# Nanobody variants modelled against a YraN family protein from Bdellovibrionales

Target sequence: MIFLLQKNNWVLEFQRFKTVVAEVDLIFSKDDRIFLIEVKKLNDDWRAFQRVGRNQYFSLQKNLVYLSTRLPAFRFESFVCWVDRLNRISFVRVD

Starting nanobody (VHH): DVQLQASGGGSVQAGGSLRLSCVASQNISSIFSIGWYRQVPGSQRERVALIMDDRIDYAGSVEGRFTISRDNAKNSIYLQMNNLKPEDSAVYYCRALYYGRYWGQGTQVTVSS

Here is the predicted structure of the unmutated complex.
């Protein structure tokens, strides 16, 4: 996942970034965009695609608000990234 | 605008040390994110060490060997690079996130076997 995004000129900014409100697994940037990414493992091949958990959604939204007020010139987007047992990757936009 | 001026690059044999410096034109304590990236020709710039909201993160390849620090009085950050390897050879850039994305000019680090 990280390698693929970097091939497309996405810059890894931080891993496991803890703010006063919540933790973000990965922060990437490209140009004026900042991407907050939560990474989830699929223990079952398909069930996790059906929904983003309420707590995870709120955690991403809290950090989106927190970081956007400190970096007001950037546009923030949030994603959940699902990784299965075969290291296949799916992104789901959450914002 | 934030102006960033990096210095301290050079040539060194493997196992050696270098210290990079970056001076900012803005009060560094007000800059939310500042740190070091490096680039080898033909590759993307990669994060080396970053300070964001007073937290520090290192790339796995340099952890334990490199140390980032901040001196607010001198409006500077530093990268102490110990036990250098040929794989560390790159152009090193100082970068800040503030009201925009600001890059300093690169400083070349060359590590010979």
């Amino acid at each position: 996942m990280i390698f693929l995004l970097q091939k497309n000129n996405w810059v890894l900014e931080f891993q496991r970034f803890k703010t006063v409100v919540a933790e973000v697994d990965l922060i990437f940037s490209k140009d004026d965009r900042i991407f907050l990414i939560e990474v989830k493992k699929l223990n079952d091949d398909w069930r996790a695609f059906q929904r983003v958990g309420r707590n995870q959604y709120f955690s991403l939204q809290k950090n989106l608000v927190y970081l956007s007020t400190r970096l007001p010139a950037f546009r923030f987007e949030s994603f959940v990234c699902w990784v299965d047992r075969l290291n296949r990757i799916s992104f789901v936009r959450v914002d | 605008d934030v102006q960033l001026q990096a210095s301290g690059g050079g040539s060194v044999q493997a196992g050696g040390s270098l210290r990079l410096s970056c001076v900012a034109s803005q009060n560094i304590s007000s800059i939310f994110s500042i740190g070091w990236y490096r680039q080898v020709p033909g590759s993307q710039r990669e994060r080396v060490a970053l300070i964001m909201d007073d937290r520090i993160d290192y790339a796995g390849s340099v952890e334990g060997r490199f140390t980032i620090s901040r001196d607010n009085a001198k409006n500077s950050i530093y990268l102490q690079m110990n036990n250098l390897k040929p794989e560390d050879s790159a152009v090193y850039y100082c970068r800040a996130l503030y009201y925009g994305r600001y890059w300093g000019q690169g400083t070349q680090v060359t590590v010979s076997s």

Residues are numbered sequentially along each chain, without an antibody numbering scheme. Every structure and reported effect came from a computed assessment of the interface, and none was measured.

The site spanned a target strand (V11 to Q15), the following loop (F17, K18), a helix (Y66, L67, R70) and the loop after it (L71 to F74). The nanobody's framework met the strand, where Y37 hydrogen-bonded to target E13. CDR2 covered target F14, F17 and K18, and F32 of CDR1 rested against the helix. CDR3 reached target L71, P72 and F74 and formed salt bridges to E13 through R95 and R101.

All mutations below were in the nanobody. Each variant was made from, and compared with, the working design, initially the starting sequence.

Variant 1. R101→D reversed the charge of a CDR3 residue that paired with target E13 and hydrogen-bonded to target S29 and the D31 backbone. The variant was predicted to bind worse and was dropped. It could not be placed reliably on the target, perhaps because a salt bridge had given way to like charges.

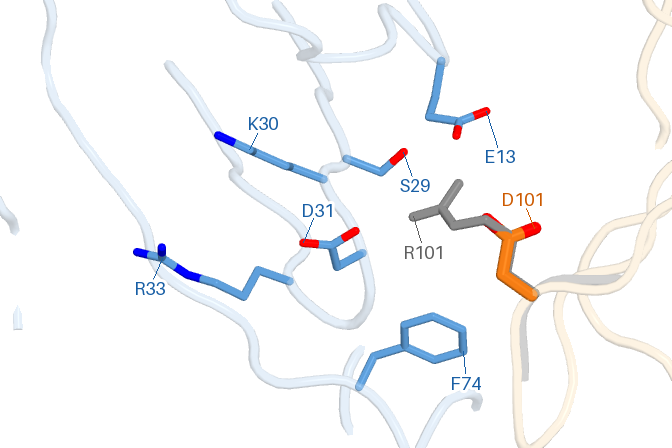
R101→D near target E13, S29 and D31, with the old side chain gray, the new one orange and target residues blue. These views use one predicted model apiece and draw its polar contacts as dashes; the text counts only contacts that most of the models share.

Variant 2. D57→W replaced a CDR2 residue that lay against target F14 and hydrogen-bonded to the Q15 backbone. Predicted affinity was lower, and the binding geometry became uncertain. A rigid indole may be poorly suited to this polar contact with the strand.

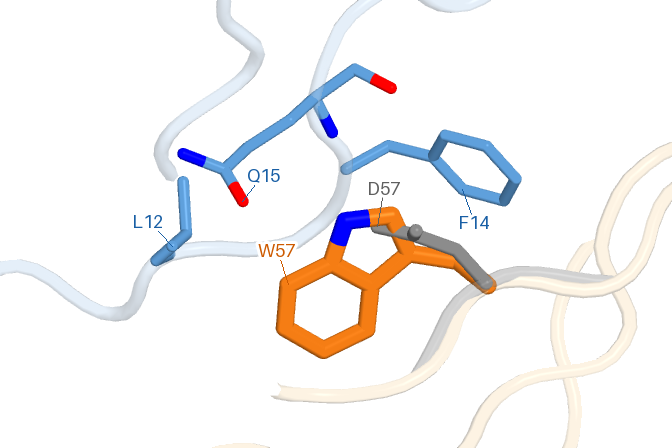
D57→W, overlaid on the earlier design's pose, with target L12, F14 and Q15.

Variant 3. D54→G and R55→Q in CDR2 were combined with Y98→T in CDR3. D54 had no steady contact, R55 touched target F17 and K18 and bonded to the K18 backbone, and Y98 grazed target L71 and F74. The modelled interaction got much stronger, and this became the working design. Q55 kept the arginine's contacts and added target F14, while G54 and T98 remained peripheral. Framework Q44 gained target Q6, and L50 lost F14. Removing a positive charge beside K18 may have helped, but no mutation was tested alone.

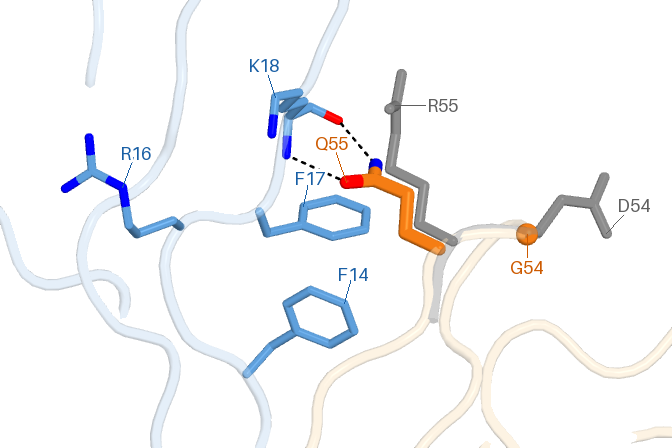
R55→Q and D54→G beside target F14, R16, F17 and K18.

Variant 4. M52→F and Q55→D altered the CDR2 residues covering target F14 and F17, while T98→Y restored a tyrosine at the periphery. This was a far poorer predicted binder, with no dependable placement. A stiffer residue at 52 or a shorter, charged one at 55 could have disturbed the aromatic patch.

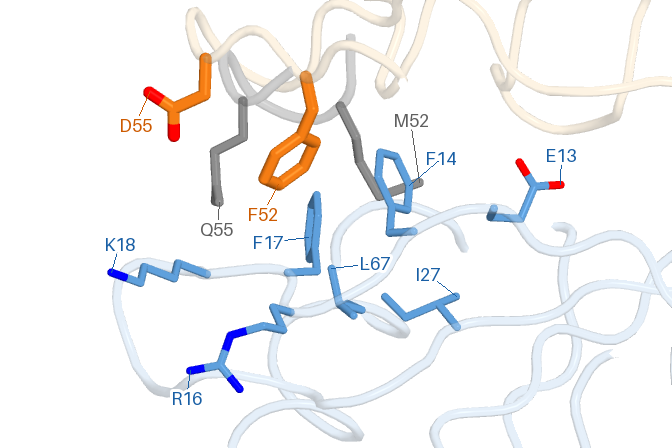
M52→F and Q55→D near target F14, F17 and K18.

Variant 5. D53→E, I56→Y and D57→I all fell in CDR2. D53 touched target F17 and hydrogen-bonded to Y66, I56 brushed F14, and D57 bonded to the Q15 backbone. Predicted affinity fell sharply, and the complex was unresolved. Glutamate may overreach Y66, and an isoleucine side chain cannot hydrogen-bond, but the effects were inseparable.

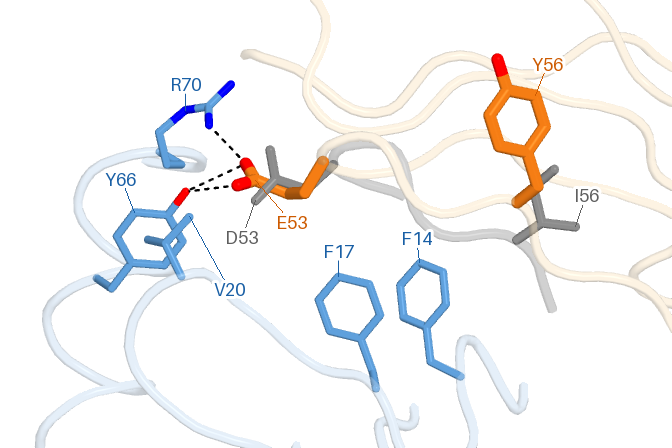
D53→E and I56→Y with target F14, F17, Y66 and R70.

Variant 6. I56→A trimmed the side chain that brushed target F14. Predicted binding was essentially unchanged, and I56 was retained. Alanine made the same marginal contact, suggesting that the larger side chain contributed little.

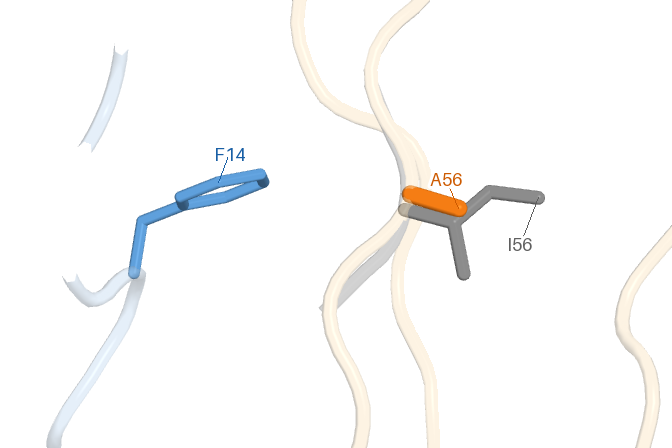
I56→A beside target F14.

Variant 7. D57→S shortened the residue at the target's Q15 backbone. It came with L97→F and R101→F in CDR3, where both old residues touched target F74 and R101 still paired with E13. The variant was predicted to bind much worse, and no reliable complex emerged. The new rings may have crowded F74 while polar contacts were lost.

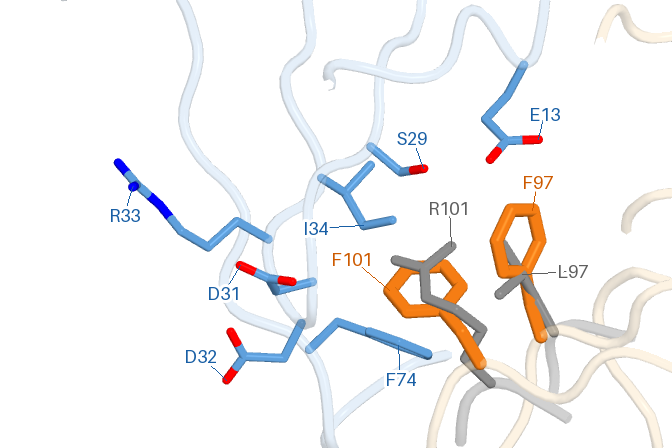
R101→F and L97→F near target E13, S29 and F74.

Variant 8. Q55→W, T98→Y and R101→L changed the partner of the target's K18 backbone, a peripheral CDR3 residue and a salt-bridge partner of target E13. The modelled interaction got far weaker, leaving the orientation in doubt. Leucine could not reproduce the arginine's polar bonds, although the other mutations may also have mattered.

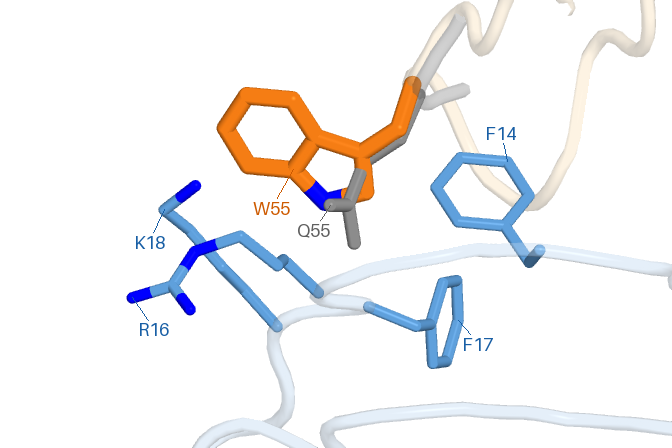
Q55→W, overlaid on the earlier design's pose, with target F14, R16, F17 and K18.

Variant 9. F32→W enlarged the CDR1 ring touching target L67, R70 and L71. It was joined by D57→R at the target's Q15 backbone and Y99→K, whose tyrosine skimmed target A73. Predicted affinity was lower. W32 exchanged L67 and R70 for target F17, I27, I34, F74 and F76. R57 kept the Q15 bond and added one to R16, and K99 settled against A73. However, D53 lost its bond to target Y66, and Q44 its bond to Q6. The larger ring may have shifted the nanobody away from the helix.

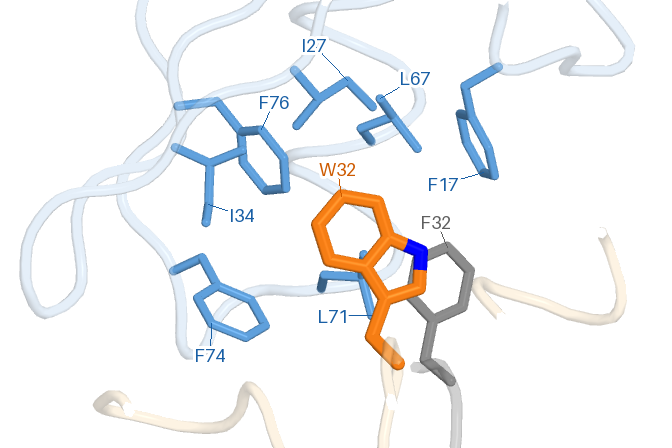
F32→W among target F17, I27, I34, L67, L71, F74 and F76.

Variant 10. I56→V, L97→V and R101→S shortened the residue brushing target F14 and those touching F74, including the arginine paired with E13. The result was a much poorer predicted binder of uncertain geometry. Since position 56 had tolerated alanine, the CDR3 mutations were the likelier cause.

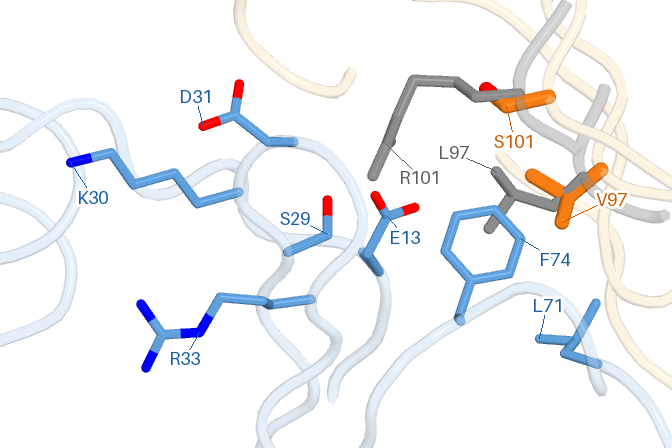
R101→S and L97→V, overlaid on the earlier design's pose, with target E13, S29, L71 and F74.

Variant 11. D57→W, at target F14 and Q15, was combined with Y99→S and G100→Y, where the old residues lightly touched target A73 and F74, respectively. Predicted binding was far worse, without a trustworthy placement. W57 had already been unfavorable alone, and losing glycine may also have strained CDR3.

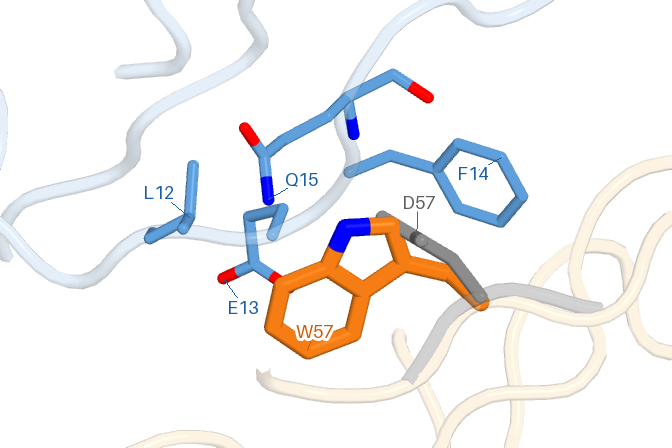
D57→W, overlaid on the earlier design's pose, with target L12 to Q15.

Variant 12. L97→M replaced the CDR3 leucine resting against target F74. Predicted affinity was higher, and this became the working design. M97 touched both L71 and F74, and framework R47 gained a hydrogen bond to the target's E13 backbone. The flexible, unbranched side chain probably fitted this hydrophobic patch more closely.

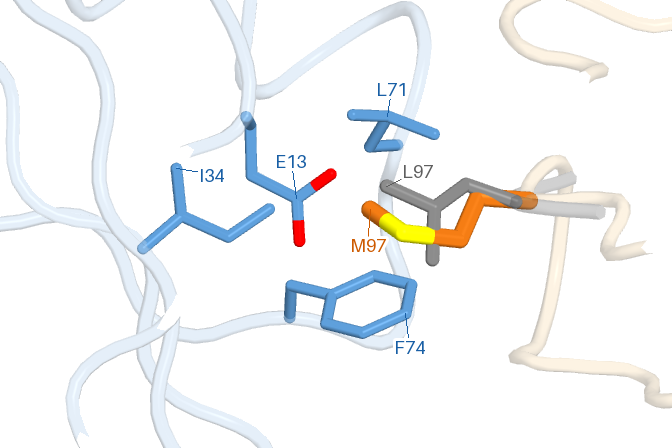
L97→M with target E13, I34, L71 and F74.

Variant 13. R101→D was applied to the new working design, in which R101 bonded to target S29 and the D31 backbone and touched F74, but no longer paired with E13. The variant was predicted to bind better and became the working design. D101 kept only the F74 contact, and M97 lost L71. In the framework, Y37 lay closer against target E13, while Q44 and R47 gained bonds to the backbones of target N9 and L12, respectively. Unlike in variant 1, there was no salt bridge to lose, which may have let the framework settle along the strand.

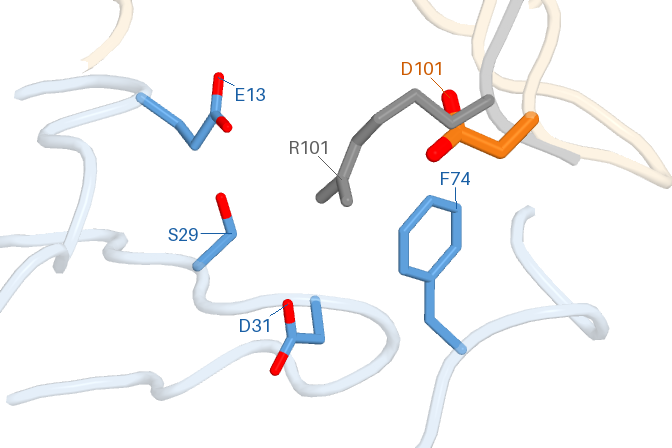
R101→D with target E13, S29, D31 and F74.

Variant 14. M52→W enlarged the CDR2 residue lying on target F14 and F17. The modelled interaction got weaker, so methionine stayed. W52 kept both contacts and added target E13, I27 and L71. The contacts did not explain the decline, although crowding was possible.

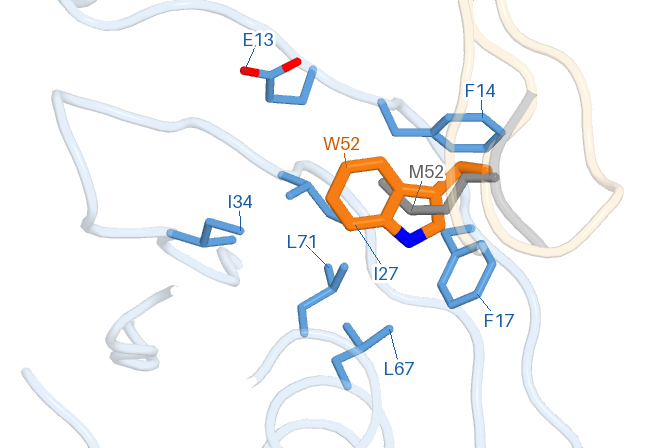
M52→W among target E13, F14, F17, I27 and L71.

Variant 15. S29→D and S33→A changed CDR1 residues without steady contacts, and Y99→K changed one grazing target P72 and A73. Predicted affinity hardly moved, and the variant was not kept. The new residues stayed equally peripheral, while L50 shifted from target E13 to F14.

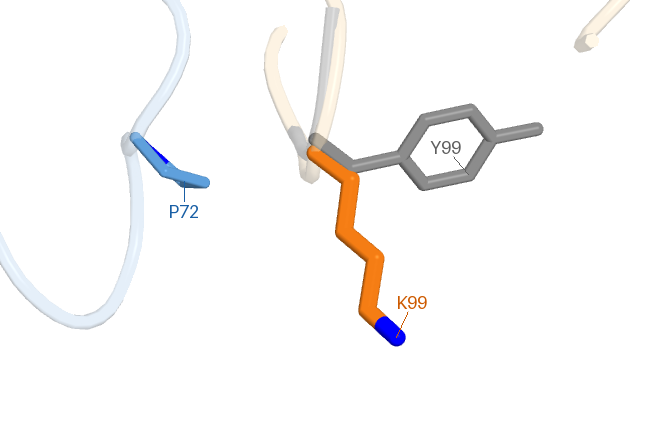
Y99→K beside target P72.

Variant 16. S29→D was tested alone, at a nanobody position lacking a steady target partner. The modelled interaction was about as strong as before, and serine was retained. D29 also stayed clear of the target, and the loss of Q44's bond to the target's N9 backbone had no evident cost.

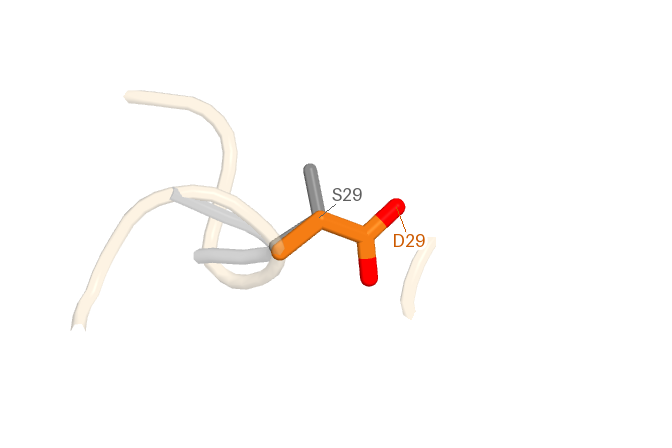
S29→D, with no target residue close enough to be drawn.

Variant 17. I28→V shortened another CDR1 residue with no steady contact. It was an equivalent predicted binder and was not adopted. Valine likewise remained outside the interface.

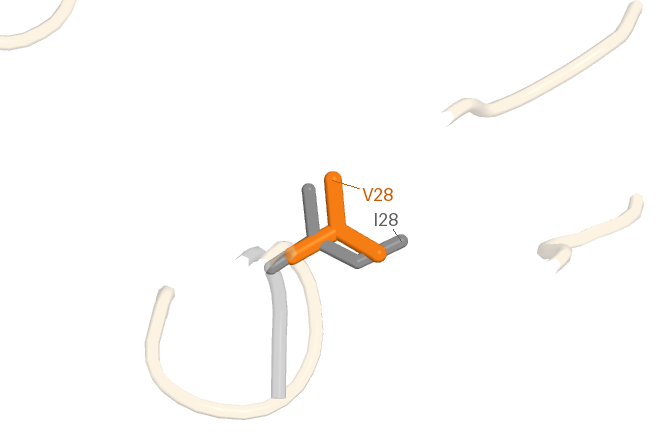
I28→V, with no target residue near enough to be shown.

The best design was variant 13, carrying D54→G, R55→Q, L97→M, Y98→T and R101→D. It had a confidently modelled interface and was predicted to bind far better than the starting nanobody.

Final sequence: DVQLQASGGGSVQAGGSLRLSCVASQNISSIFSIGWYRQVPGSQRERVALIMDGQIDYAGSVEGRFTISRDNAKNSIYLQMNNLKPEDSAVYYCRAMTYGDYWGQGTQVTVSS

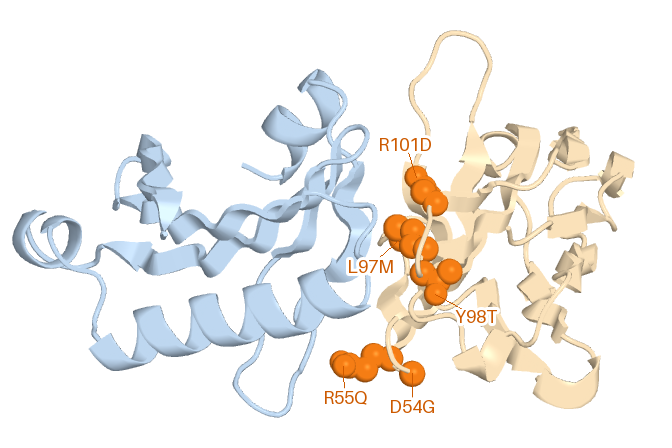
The final complex, with the target pale blue, the nanobody pale orange and side chains differing from the start as orange spheres.

Overall, the predictions favored polar contacts along the target's strand and moderately sized side chains on its hydrophobic patches. Nanobody Y37 and R95 held target E13, and Q44 and R47 bonded to target backbone, although none of these was varied. Flexible methionines suited position 52, on target F14 and F17, and position 97, on F74. The best design also kept F32 against the helix, D53 bonded to target Y66, neutral Q55 at the K18 backbone and D57 at the Q15 backbone. Position 101 depended on context, with aspartate favored only after arginine had ceased to pair with E13.

The predictions argued against tryptophan at 52 or 57 and, less directly, against larger aromatics at 32, 55 or 97. Additional contacts did not by themselves raise predicted affinity, and the substitutions tried at nanobody positions 28, 29 and 33, or alanine at 56, made little difference.